A binder for this site on ACP phosphodiesterase from Bacteroidota has to cover the aliphatic and aromatic side chains of several helices while accommodating the charged residues scattered among them. Nothing here is measured experimentally: all structures and binding effects are computational predictions.

Target sequence: MSGNDNEVLFGNFIADAVKGNDYLDFSKKVQEGILLHRFIDNFTDTNSHYLAGKRRFYEGFPKMGGVVNDIIYDYLLWQYELNTKSLNLEKEIIRYYNVLDRLKNEMPTKIRFMYRYMKRDDWLNNYKNEKGIKRALHGIGRRINYSNDLEKSFEVYKMNELSFNKEFNAFFQDIKSRIF

Starting minibinder, 74 residues: QELSKAGKADRYAPLVRPLFAERLEEIARRSGDSSPEARRRNRRALRRRVLVEIAFALMLRFPMKPESRYLFPQ

In silico complex, binder last:
């Protein structure tokens, strides 16, 4: 059971570096991970609940609505996990790093470079709380010399918290209905 | 662009959904237990594992972190 899950995990992780039909060159289980990742990416970008949240950032944070909404959605995913404890996400992230370490020589070069820093700085756990979210947004804004204080976008979330949470729950349910 | 992405989601959904069903059948075949209780248990376990992969896919949409700005060479 965990051997097959390791290949799905790997496919999901490397998916952005695998273009077009190149996914056919991988094992069937790696292909499953790549296709799942592609589905989630494309479904999310067109989902009405996701887009309603994204639009709230357009006025105050031009050109950054997608970036900010994705980070807020990682925060909401963590709030879902902390509230339900249904995914055991903290332990799954530890497992994630262990599997990826064993497979790092099989990663495409760009992904292997990113993985080094993702693991070192523990990116997947950064979005658990407001402090982590604001730190991430501040660093992004500084890196791109964004004219607004990008971390203030969390205030848009706080002002619309009930709507964002309702939309995230509907979004997550929409994904479940398409896959299961 | 939105049409293209919506068309891609529709293209990928039929490929992903059957893979879940095939894994459930494989689990039942390997265990030799197709009882209603075993099917329910296996579906629940696999559903959770797929949900974890969905969570990882969501968190990987924007992997760029402010603390790691040097990850993207100029």
């Amino acid at each position: 059971m965990s051997g097959n899950d390791n290949e799905v995990l790997f496919g999901n992780f490397i998916a952005d570096a695998v273009k077009g039909n190149d996914y056919l060159d991988f094992s069937k289980k790696v292909q499953e991970g790549i296709l799942l990742h592609r589905f989630i990416d494309n479904f999310t970008d067109t989902n009405s609940h996701y887009l309603a949240g994204k639009r709230r950032f357009y006025e105050g944070f031009p050109k950054m609505g997608g970036v900010v909404n994705d980070i807020i959605y990682d925060y909401l995913l963590w709030q879902y996990e902390l509230n339900t404890k249904s995914l055991n996400l903290e332990k799954e992230i530890i497992r994630y790093y262990n599997v990826l370490d064993r497979l790092k020589n099989e990663m495409p070069t760009k992904i292997r470079f990113m993985y080094r820093y993702m693991k070192r700085d523990d990116w997947l756990n950064n979005y658990k709380n407001e402090k982590g979210i604001k730190r991430a947004l501040h660093g992004i804004g500084r890196r791109i010399n964004y004219s607004n204080d990008l971390e203030k976008s969390f205030e848009v979330y706080k002002m619309n918290e009930l709507s964002f949470n309702k939309e995230f729950n509907a979004f997550f349910q929409d994904i479940k209905s398409r896959i299961f | 662009q939105e049409l293209s992405k919506a068309g891609k989601a529709d293209r990928y959904a039929p490929l992903v959904r059957p893979l879940f069903a095939e894994r459930l059948e494989e689990i039942a075949r390997r265990s030799g237990d197709s009882s209603p209780e075993a099917r329910r248990r296996n579906r629940r376990a696999l559903r959770r594992r797929v949900l974890v992969e969905i969570a990882f896919a969501l968190m990987l949409r924007f992997p760029m972190k402010p603390e790691s700005r040097y990850l993207f060479p100029q």

Each trial applies swaps to the reference, meaning the best design so far, and is compared with it. Swaps carry forward only when they produce a new reference.

Trial 1 is Y12→M/L60→F. In the binder's first helix, Y12 lies against target L35, R38 and F39; in its second, L60 meets target F13 and H37. The pair is predicted to be neutral. F60 keeps target F13 and reaches Y96, M118 and L124, while M12 only grazes target N42. Added hydrophobic burial at one position may offset its loss at the other.

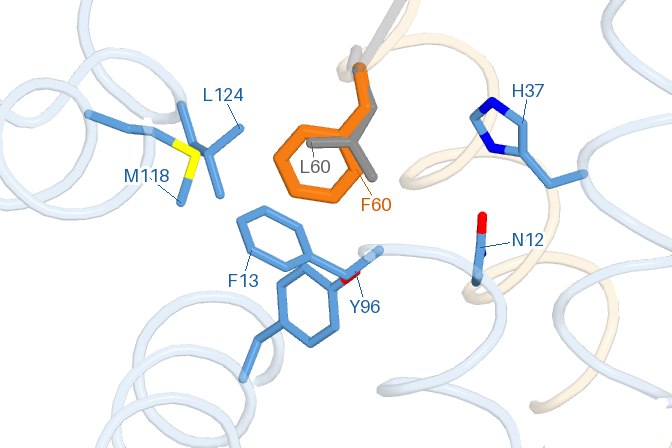
L60→F near target F13, H37, Y96, M118 and L124, with the old side chain gray, the new one orange and target residues blue. Throughout, dashed lines are the polar contacts of just the one model drawn; some don't hold up in repeat predictions, and the text doesn't count them.

Trial 2, A13→V/A55→L, enlarges alanines in the first and second helices that touch target F39 and L77, respectively. Predicted affinity is about the same. V13 adds target R178, and L55 adds target E81, L87 and F172. There appears to be room for larger side chains, but the extra contacts bring no evident benefit.

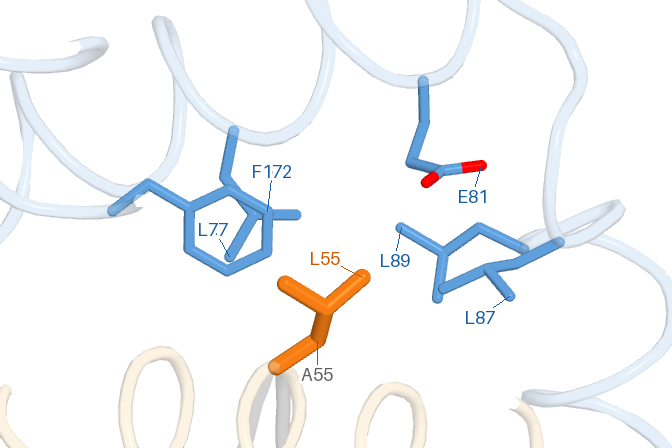
A55→L among target L77, E81, L87 and F172.

Trial 3 makes F56→M/L71→F. F56, in the second helix, rests on target L89, E92, I93 and Y96; L71, in the third, touches target W123. The change is computed to be neutral. M56 retains only target I93 and Y96, whereas F71 adds target A136 and I140, possibly an even trade of nonpolar surface.

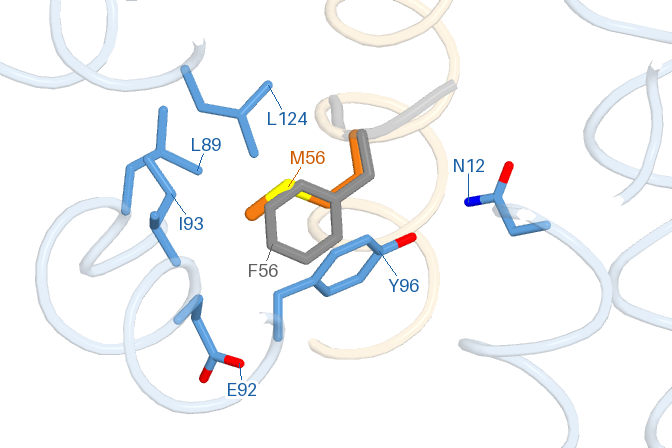
F56→M beside target L89, E92, I93 and Y96.

Trial 4 is L19→F/R69→K. L19 sits in the first helix against target E32, while R69 in the third has no steady partner. Predicted binding is essentially unchanged. The new ring also reaches target L35, perhaps too small an addition to matter, and K69 remains unengaged.

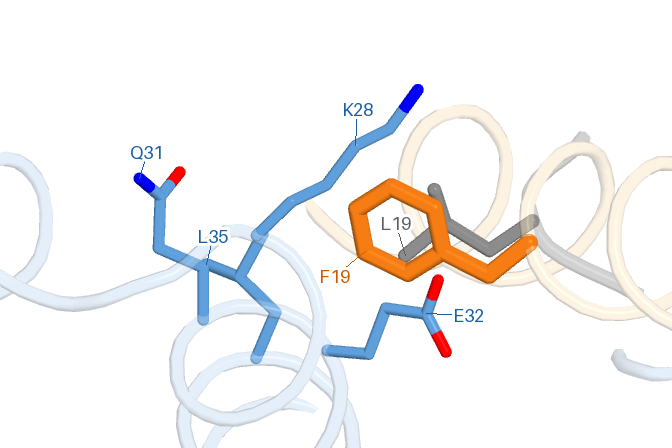
L19→F near target E32 and L35.

Trial 5, E22→R/R23→H, alters first-helix neighbors. E22 has no lasting contact, and R23 forms a salt bridge with target D5 while lying near the like charge of target K29. The swaps are predicted to be neutral. R22 now pairs with target E32, and H23 hydrogen-bonds to target K29 and E32. These interactions may compensate for the lost bridge.

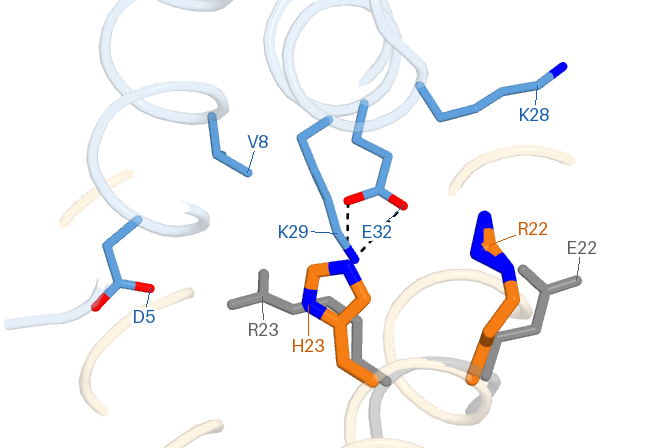
E22→R/R23→H with target D5, K29 and E32.

Trial 6 makes S34→D/S68→Y, in a loop and the third helix, respectively. Neither serine has a steady target contact. Predicted affinity is higher, and this design becomes the reference. Y68 lies against target G66, V67 and D70, hydrogen-bonding to D70 and the G66 backbone. Nearby, binder M64, K65 and P66 gain contacts with target F13, D45 and D16, respectively. D34 finds no partner, so the tyrosine, which offers both a broad ring and a polar hydroxyl, is the likelier contributor, although the swaps are not tested separately.

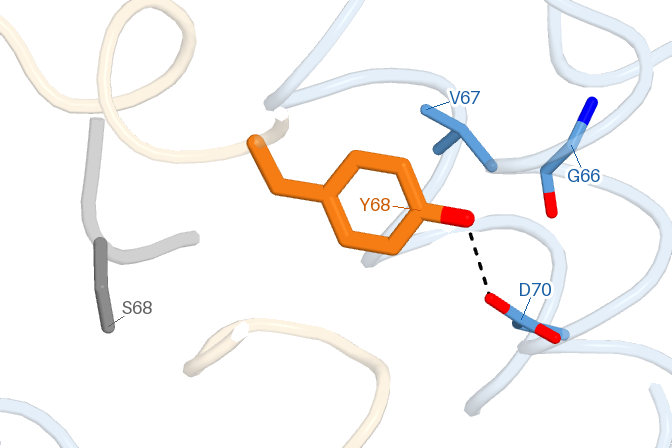
S68→Y near target G66, V67 and D70, with the old binder laid onto the new pose.

Trial 7 is K5→P/Y12→D, both in the first helix. K5 forms a salt bridge with target D45, and Y12 covers target L35, R38 and F39. Predicted binding stays about level. P5 has no steady contact and D12 only brushes target R38. The contacts do not readily explain why these losses are tolerated.

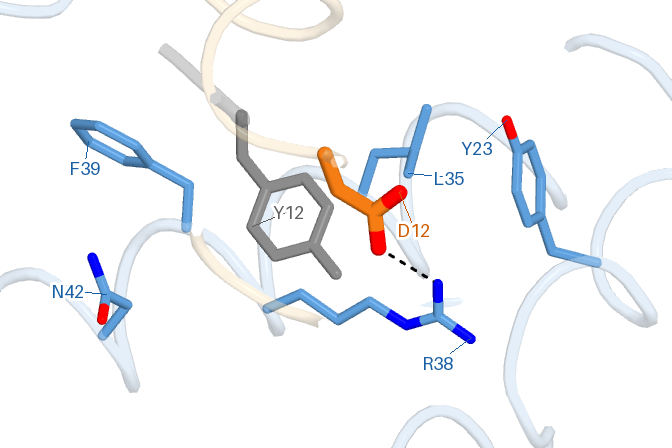
Y12→D beside target L35, R38 and F39.

Trial 8, K5→P/F62→P, replaces the lysine paired with target D45 and a loop phenylalanine set among target V67, I71, Y127 and I140. The result is computed to be neutral. P5 touches target T46, and P62 meets target D70 and I71. Binder Y70 and L71 pick up target I144 and M64, which may make up for the missing ring.

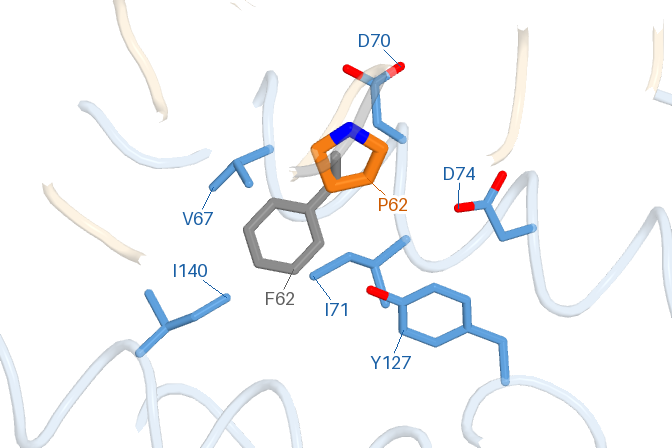
F62→P among target V67, D70, I71, Y127 and I140.

Trial 9 makes F20→I/A28→N in the first helix. F20 leans on target F180, while A28 has no steady partner. Predicted binding is much stronger, and both swaps enter the reference. I20 only skims target E32 and I179, and N28 stays unengaged. Binder R23, however, settles against target V8 and E32 and leaves the like charge of K29, while binder R47 is no longer close to target K176. The smaller, branched residue may let the helices seat with less repulsion, but neither swap is isolated, and their own contacts do not explain so large a gain.

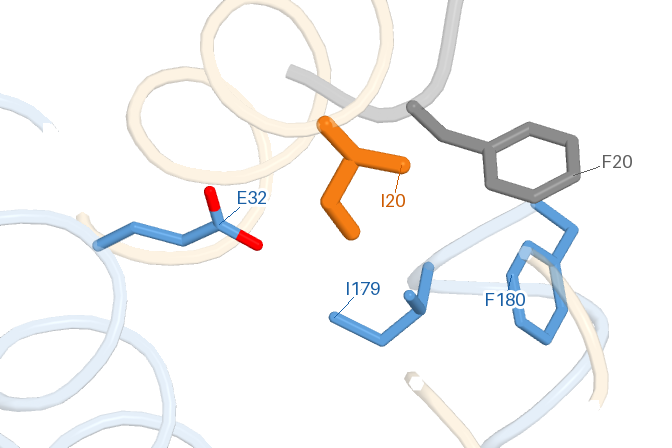
F20→I near target E32, I179 and F180.

Trial 10, I20→F/Y68→S, restores two starting residues. I20 lightly touches target E32 and I179; Y68 engages target G66, V67 and D70. The pair is computed to be strongly unfavorable and is dropped. F20 regains target F180, S68 has no steady contact, and the like-charge approaches to target K29 and K176 return. Since binder D34 and N28 are still present, at least one of I20 and Y68 appears important, though their shares are unresolved.

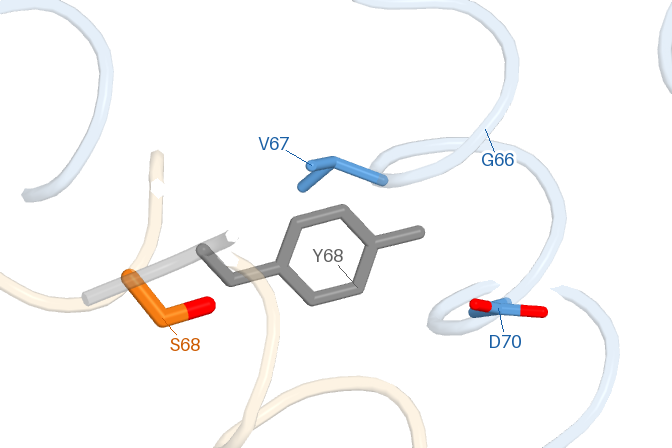
Y68→S beside target G66, V67 and D70.

Trial 11 is A9→L/E53→S. A9, in the first helix, nestles against target F39, N42 and F43, with a backbone hydrogen bond to R178. E53, in the second, touches target V8 near the acidic D5 and E32. Predicted affinity hardly moves. S53 keeps a backbone hydrogen bond to target N12 and removes the like-charge pairing, but L9 touches only target T46. Electrostatic relief may be canceled by poorer seating of the first helix.

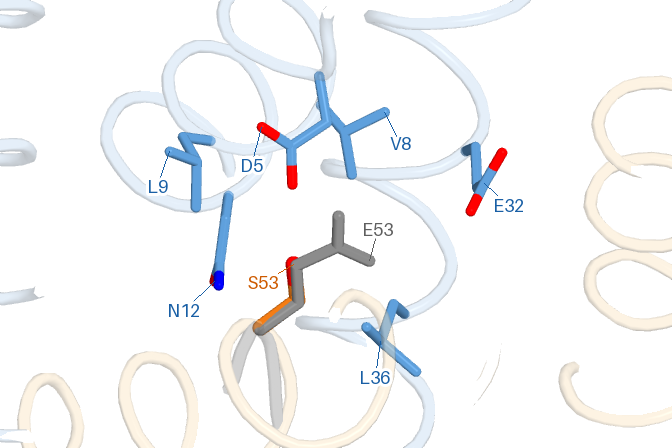
E53→S near target D5, V8, N12 and E32.

Trial 12 makes R47→I/Y70→F. R47, in the second helix, rests on target F180; Y70, in the third, grazes target M64 and I144. The swaps are predicted to be neutral. I47 keeps target F180 and F70 settles onto target I144, suggesting that nonpolar surface is enough at both positions.

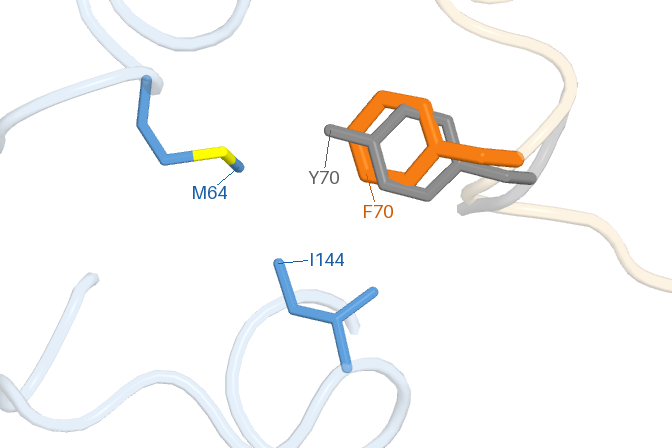
Y70→F with target M64 and I144.

Trial 13 is L19→Y/R23→Y. L19 touches target K28 and E32, while R23 now forms salt bridges with target D5 and E32 and lies against V8. Predicted affinity is far lower, so the reference stands. Y19 keeps the same partners. Y23 hydrogen-bonds to target K29 and E32 but cannot supply the salt bridges, and binder E26 loses its own bridge to target K29. Disrupted charge pairing is the likely cause, although Y19 may contribute.

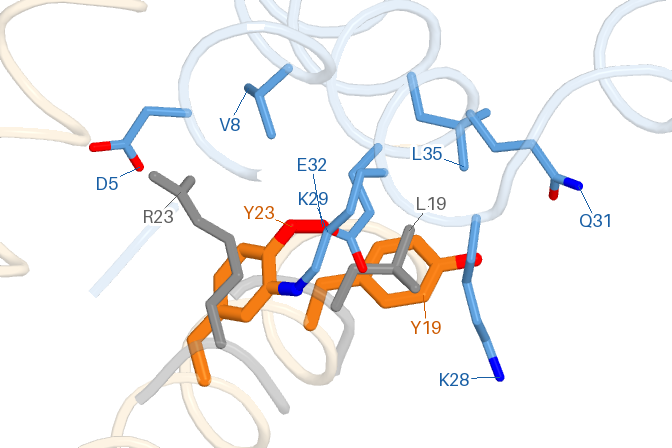
L19→Y/R23→Y among target D5, V8, K28, K29 and E32.

Trial 14, Y12→F/R23→H, changes the tyrosine lying on target L35, R38 and F39 and the arginine bridging target D5 and E32. The pair is predicted to be deleterious and is not kept. F12 loses target R38. H23 hydrogen-bonds to target K29 and E32, while the salt bridges from binder positions 23 and 26 disappear. Harsher swaps at position 12 are tolerated in earlier pairs, which points toward the arginine. Histidine's neutral showing in trial 5 may reflect the accompanying R22, or an earlier reference in which R23 does not yet bridge target E32.

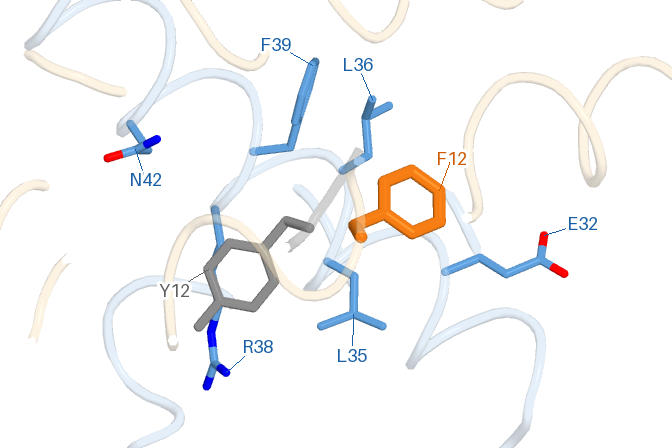
Y12→F beside target L35, R38 and F39.

Trial 15 makes A9→I/K65→R. A9 fits against target F39, N42 and F43, and loop residue K65 pairs with target D45. Predicted binding is about the same. R65 bridges both target D41 and D45, but I9 retains only target F43, and binder K5 loses its bridge to target D45. The gains and losses plausibly balance.

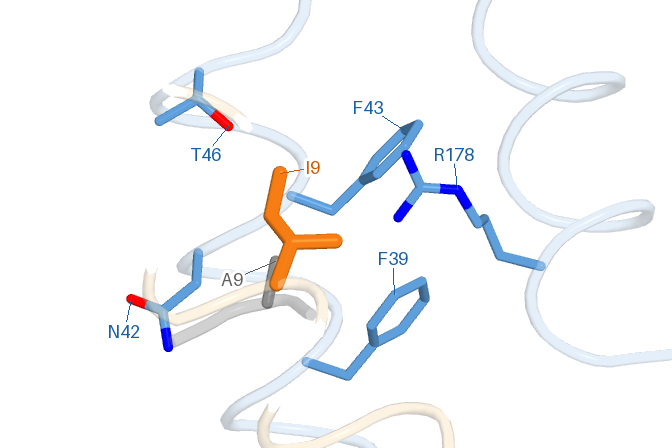
A9→I near target F39, N42 and F43.

Trial 16 is A13→G/R47→K, at residues touching target F39 and F180, respectively. The change is computed to be neutral. G13 has only a faint contact with target F39, while K47 still lies on target F180, presumably using its aliphatic stem much as arginine does.

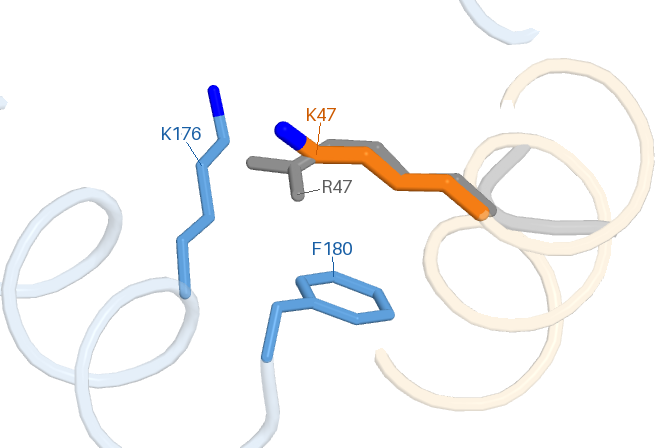
R47→K beside target K176 and F180.

The best design overall is the reference from trial 9, carrying F20→I/A28→N/S34→D/S68→Y. Its predicted binding is much stronger than that of the start, and its interface is modelled with confidence.

Final sequence: QELSKAGKADRYAPLVRPLIAERLEEINRRSGDDSPEARRRNRRALRRRVLVEIAFALMLRFPMKPEYRYLFPQ

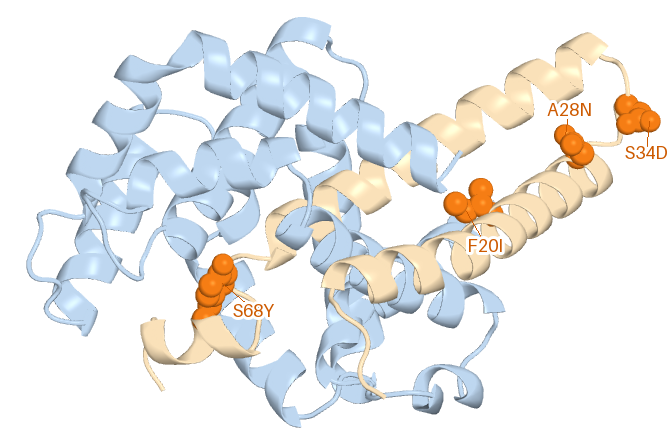
The whole final complex, with the target pale blue, the binder pale orange and side chains that differ from the start as orange spheres.

The predictions favor a binder with a hydrophobic center and well-matched charges around it. In the modelled complex, second-helix residues L51, I54, F56, L58 and M59 cover target side chains including I40, L77, Y96, F171 and F172, while binder R61 bridges target D41, D45 and D70. Most of these positions are never varied, so their importance is inferred from structure.

The trials support a tyrosine at binder position 68, able to lie against target V67 and hydrogen-bond to G66 and D70, and isoleucine over phenylalanine at position 20. They also favor arginine at 23, facing target D5 and E32, with binder E26 paired to target K29. All of these preferences rest on paired swaps. Binder positions 5, 9, 13 and 47 appear tolerant, and extra bulk at 9, 13, 55 or 60 brings no predicted gain in the combinations tried. The changes to avoid are restoring F20 and S68 together, and removing the positive charge at 23 without a nearby replacement.